Researcher: Which surface does this 63-residue minibinder cover on the hemerythrin-like domain-containing protein from Carbonactinospora thermoautotrophica?

Target: MEEKNRMARAREQQETRQEDVVDLLLRQHERIRLLFAEVLDAEGEQRGESFQRLVRLLAVHETAEEMVVHPQARPSFAGGESVVDALLLEEREAKEVLSELDRMGPDAPDFERKLIKLRDMVLAHAAHEAQYEFPGLRQGHDPGRLRLMAQAVRAAEAMAPGVEADIAVGSLASLIDHTRDVVQNVMEGRSPS

Starting binder: MSKVEEVLEKAKKTYKDNPEKLERFKERVDILLKKYDPDEYDIEPIKKGNGGYLVIFIKKNKQ

Computed backbone of the complex, before any changes:
């Protein structure tokens, strides 16, 4: 085993443990951006597969934000309640477009146009979070609290395919429900049994 | 002109070539105004370069 690879993995694990929730969410936004590009560049079966990975990543990312990030952001800064309310409206609109894409499937004539629309909505939403919500969240909580939130968000991220999601999840709704259970257990300090 | 009207006029200019985005923006403002009374809150539009407007409401300083 090459010494360089061993040291690279050790450094990555240490950086992950020191990461606060804002750092983690910004990395997830970049992963989402890249996955949108992958779907748009893919064809045939590969497009369908990459789109399903995008759907799952968006679902677990949004679930963690709804359960952990937004509730903690509301009281963290002046205007936090209205910022979160406005962000949730953007999320509802994006969910509607995502549902249309999922129903029509990747071979539909309008799929690419609606996927571009969804990408633009999601990236704009992410920019709004980074501009206003995340700085307020970071100001309103000590570093230990921010790292606990990161643990919960990281547990949600592990439910997305292509990382450590080995469970047989039959539907998107089941994935969301399981993600909620995992996040809640982390935030409550319970050990998984 | 009220601050709400000023925000809507800015949005009309920003979204002049995208009536669907303008309509969605107006709907979000209408929903938020049901919770955030302009007599108690100042409306503030926040623009991120490539993101369009996010509208927030900040409670007025009452003394």

Modeller: A mostly helical patch, roughly R74 to E93 and K117 to Y132, mixing hydrophobic and charged side chains. The binder meets it with its second helix, a loop and two strands. Residues numbered 74 or higher here are the target's; lower ones are the binder's. All structures and binding outcomes are computed, not measured.

Researcher: Does the L32R/F57L variant lose affinity?

Modeller: Yes, the predicted loss is large, with no reliable bound structure. Helix residue L32 rests on target D85, A86 and L89, while strand residue F57 lies against S82. Burying arginine's charge or removing the ring could be responsible.

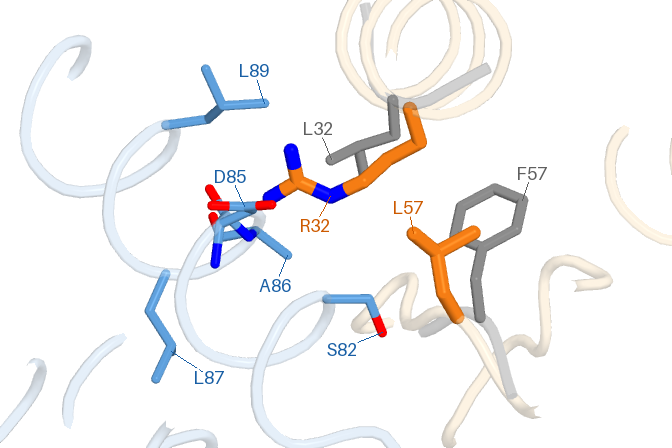
L32R/F57L overlaid on the earlier pose near target S82, D85, A86 and L89, with old side chains gray, new ones orange and target residues blue. Each close-up shows one of several predicted models, with close polar atoms joined by dashes; only those that persist from model to model count as bonds in the text.

Researcher: Would K48V/I56H bind more weakly or more strongly?

Modeller: Much more strongly, the prediction says, so this becomes the working design. On the first strand, valine gives up lysine's hydrogen bond to Q131 but nestles against A127, H128 and Q131. H56 touches V83 as isoleucine did. Elsewhere, R28 gains E90 and G52 loses its backbone bond to H128. Valine's compact fit may help, though neither swap is isolated.

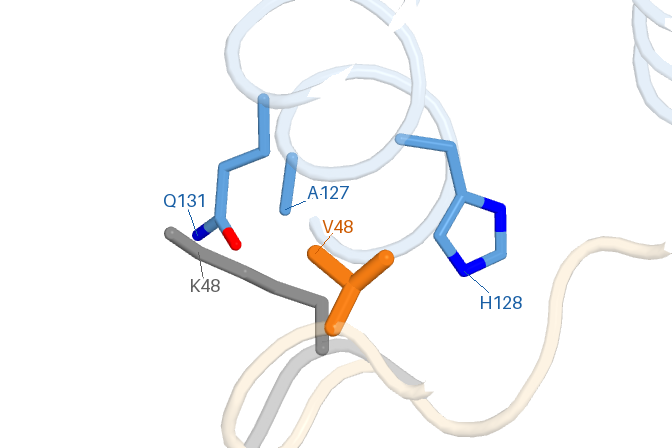
K48V beside target A127, H128 and Q131.

Researcher: How should Y36T/V48L rank against that?

Modeller: Far below, with no trustworthy pose predicted. Loop residue Y36 hydrogen-bonds to D85 and the backbone of E81 and S82, a reach threonine probably cannot match. Leucine may also fit position 48 poorly.

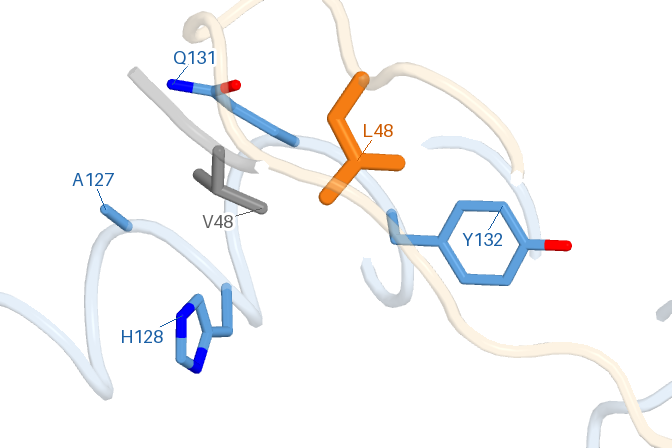
V48L superimposed on the earlier pose near target A127, H128, Q131 and Y132.

Researcher: Is R28N/I46L/V48L/Y53N worth ordering?

Modeller: Predicted binding drops sharply. On the helix, N28 keeps L89 but loses E90, and trades arginine's salt bridge with E93 for a hydrogen bond. L48 loses steady contact with the target. L46 still meets Y132, and position 53 stays marginal, so I suspect 28 and 48.

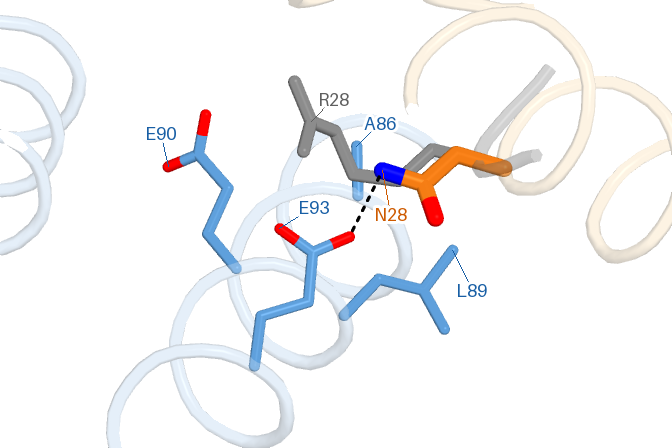
R28N near target L89, E90 and E93.

Researcher: Does the binder do better with R24A/G51A?

Modeller: No, it is predicted to bind about the same, and neither swap is kept. A24 loses the helix arginine's salt bridge to E93 and contact with M121, but also its proximity to positively charged K117. Strand residue A51 keeps the backbone bond to H128 and adds A124. The effects may be small or may cancel.

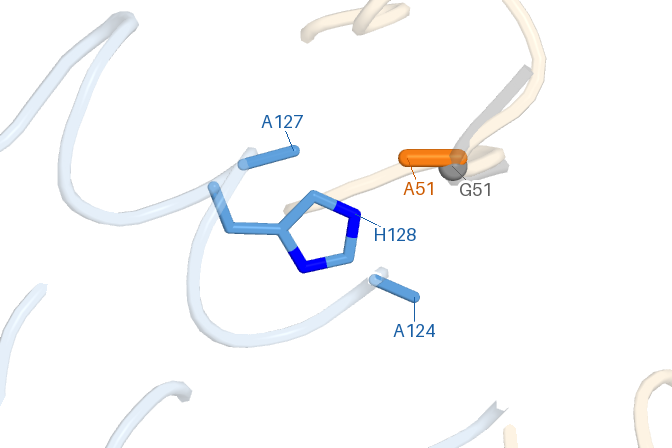
G51A beside target A124, A127 and H128.

Researcher: Does V48Y/G51T improve binding?

Modeller: No, modelled binding declines. Tyrosine retains A127 and Q131 but loses H128, while T51 touches A124 and hydrogen-bonds to H128. The ring may be too bulky for valine's niche, or branched threonine may strain a former glycine position.

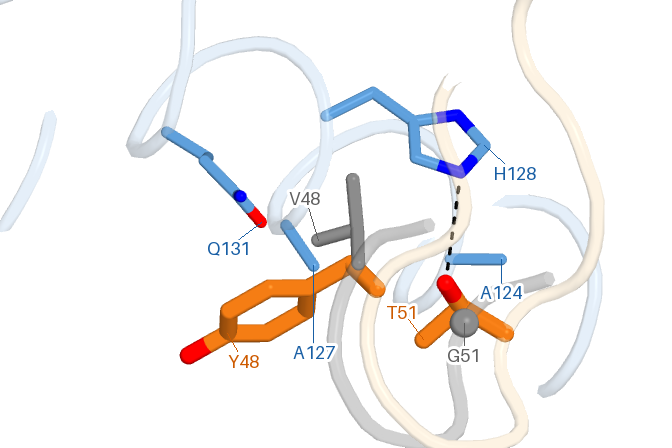
V48Y/G51T near target A124, A127, H128 and Q131.

Researcher: Does R28K/G52H cost affinity?

Modeller: Yes, heavily in the prediction, which finds no convincing complex. Lysine keeps the charge but lacks the broad guanidinium group of R28, which spans L89, E90 and E93. G52 only grazes H128, yet histidine there could crowd the target or distort the strand.

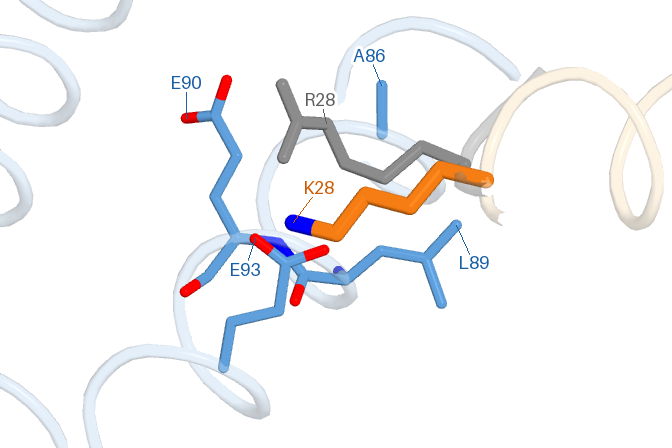
R28K overlaid on the earlier pose near target L89, E90 and E93.

Researcher: Would I46K/V55I/H56I/K59P be weaker or stronger?

Modeller: Stronger, by prediction, and all four strand swaps enter the working design. The restored I56 touches Y132 as well as V83, plausibly suiting that hydrophobic pair better than histidine. K46 still leans on Y132, presumably through its hydrocarbon stem. I55 and P59 merely brush A86 and G79, respectively, and L54 loses A86. No single swap can take the credit.

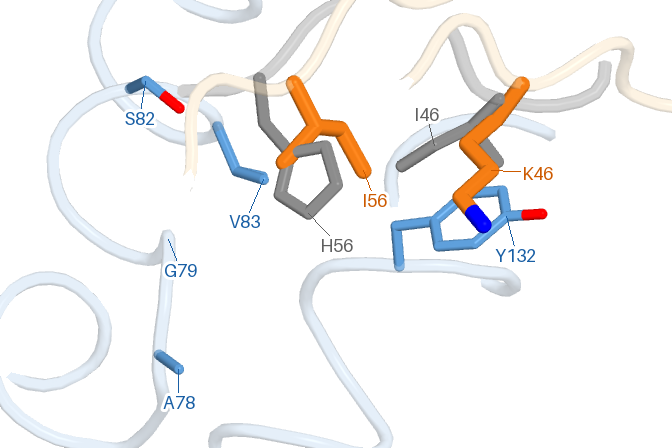
H56I and I46K near target S82, V83 and Y132.

Researcher: Where does L32R/F57L rank on this background?

Modeller: Far below the working design, again without a dependable predicted pose. L32 and F57 had the same partners as before, so the strand changes apparently cannot make up for replacing both.

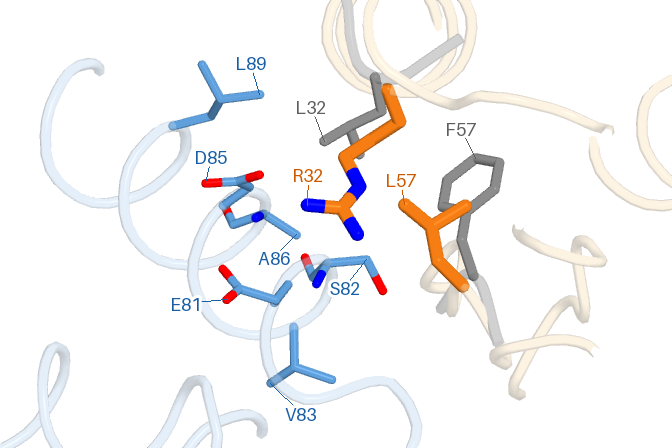
L32R/F57L superimposed on the earlier pose near target S82, D85, A86 and L89.

Researcher: Would ordering E20V/K46F/G51R/L54M get me a better or worse binder?

Modeller: A much worse one, computationally. V20 forfeits the helix's salt bridge to K117, and R51 loses the backbone bond to H128. F46 adds Q131, and M54 gains A86 and L87 while losing Y132, which V48 also loses. The new packing may not repay the lost polar bonds.

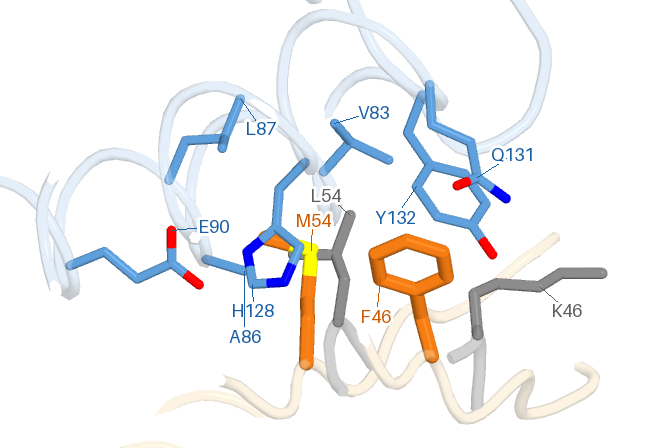
L54M and K46F near target A86, L87, H128, Q131 and Y132.

Researcher: Is binding better with Y53Q/L54F?

Modeller: Yes, it is predicted to be better, and both swaps join the working design. On the second strand, L54 reached H128 and Y132; phenylalanine keeps those and adds V83, A86, L87 and E90. Its ring seems to fill the space between the target's helices. Position 53 only skims H128 either way, making F54 the likelier cause.

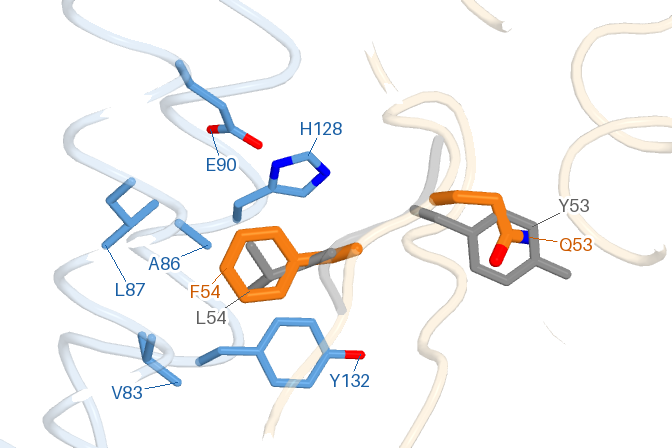
L54F/Y53Q near target V83, A86, L87, E90, H128 and Y132.

Researcher: Does Q53H/I56L improve on that?

Modeller: No, computed binding falls steeply. L56 keeps Y132 but loses V83, which both isoleucine and histidine reached, so shape may matter beyond hydrophobicity. H53 remains peripheral. These small contact changes don't fully explain so large a drop.

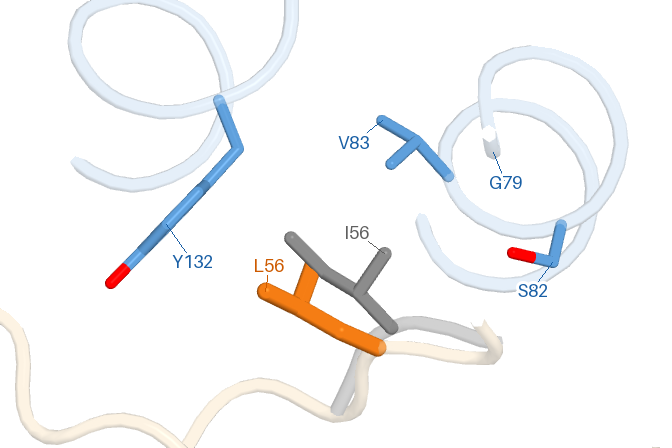
I56L near target V83 and Y132.

Researcher: Does K21L/I31G/L32M/V48Q lose affinity?

Modeller: Yes, a great deal is predicted to go. G31 abandons L89, and glycine may loosen the helix. Q48 keeps only H128, shedding A127, Q131 and Y132. M32 preserves leucine's contacts and adds S82, while L21 loses a faint touch on D120. R24 also parts from E93, and R28 from E90. Lost packing at 31 and 48 is a plausible cause.

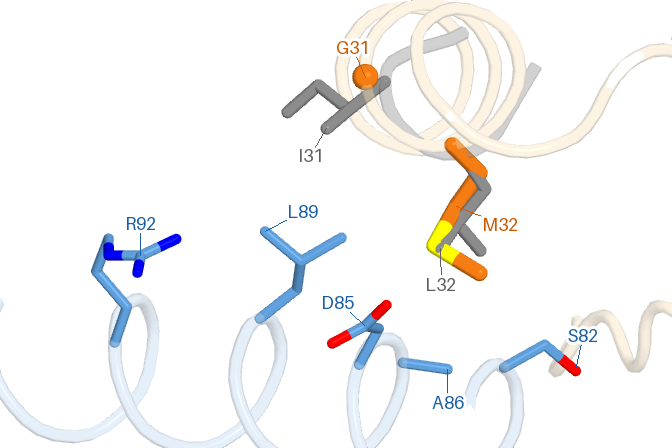
L32M and I31G near target S82, D85, A86 and L89.

Researcher: Would R28E/Y36K/G52D/F54R be weaker or stronger?

Modeller: Far weaker, most likely; no credible complex is predicted. E28 would face acidic E90 and E93, K36 would lack tyrosine's ring and hydroxyl, and R54 would bring charge into a largely hydrophobic hollow. D52 adds charge near H128. Any of these could contribute.

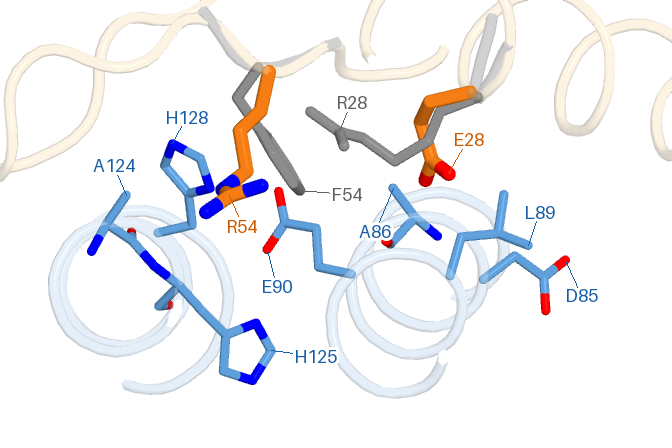
F54R and R28E overlaid on the earlier pose near target A86, L89, E90 and H128.

Researcher: How does F54S/I56Q/F57H/P59N rank?

Modeller: Far lower, with the modelled placement unreliable. The second strand turns polar where F54 and I56 covered V83 and Y132, and where F57 lay against S82. P59 was hardly in contact. Losing that hydrophobic face probably accounts for much of the drop.

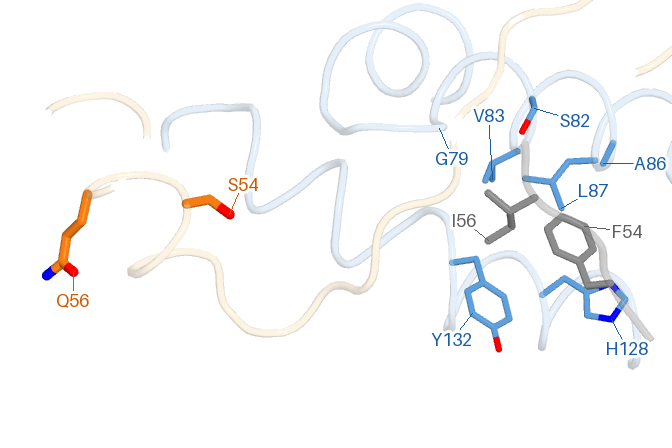
F54S and I56Q superimposed on the earlier pose near target V83, A86, L87, H128 and Y132.

Researcher: Which design comes out best overall?

Modeller: The one carrying I46K/K48V/Y53Q/L54F/V55I/K59P, with position 56 back at isoleucine. It is predicted to bind far better than the start, with a confidently modelled interface.

Final binder: MSKVEEVLEKAKKTYKDNPEKLERFKERVDILLKKYDPDEYDIEPKKVGNGGQFIIFIPKNKQ

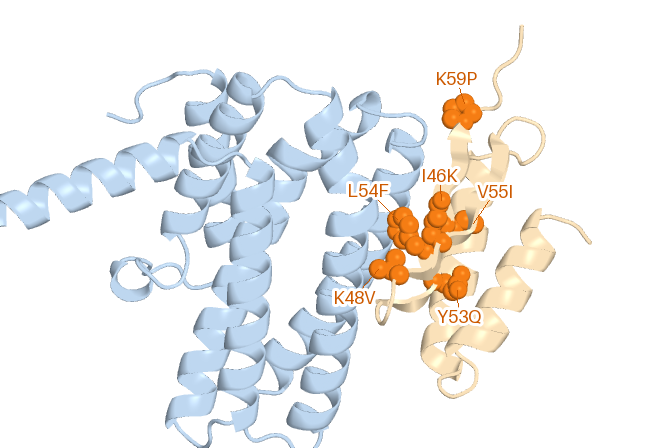
The final complex, with the target pale blue, the binder pale orange and side chains that differ from the start as orange spheres.

Researcher: So what does this target want from a binder?

Modeller: The predictions favor a closely fitted hydrophobic center: an aromatic ring at 54 between V83, L87, H128 and Y132, isoleucine at 56 against V83 and Y132, and compact valine at 48 beside A127. I31 and L32 cover L89, while F57 lies on S82 and bonds to it through its backbone.

Around that center, they favor R28 paired with E93, Y36 bonding to the E81 to D85 stretch, E20 paired with K117, and a small residue at 51 keeping its backbone bond to H128. K35 pairs with D85 throughout the comparison of start and finish, but is never swapped. Position 46 accepts lysine against Y132, and R24 appears replaceable.

They disfavor charge at 32 or 54, longer side chains at 48, leucine at 56, glycine at 31, and replacing R28, Y36 or G52. Every variant combines swaps, so these preferences for individual positions remain inferences.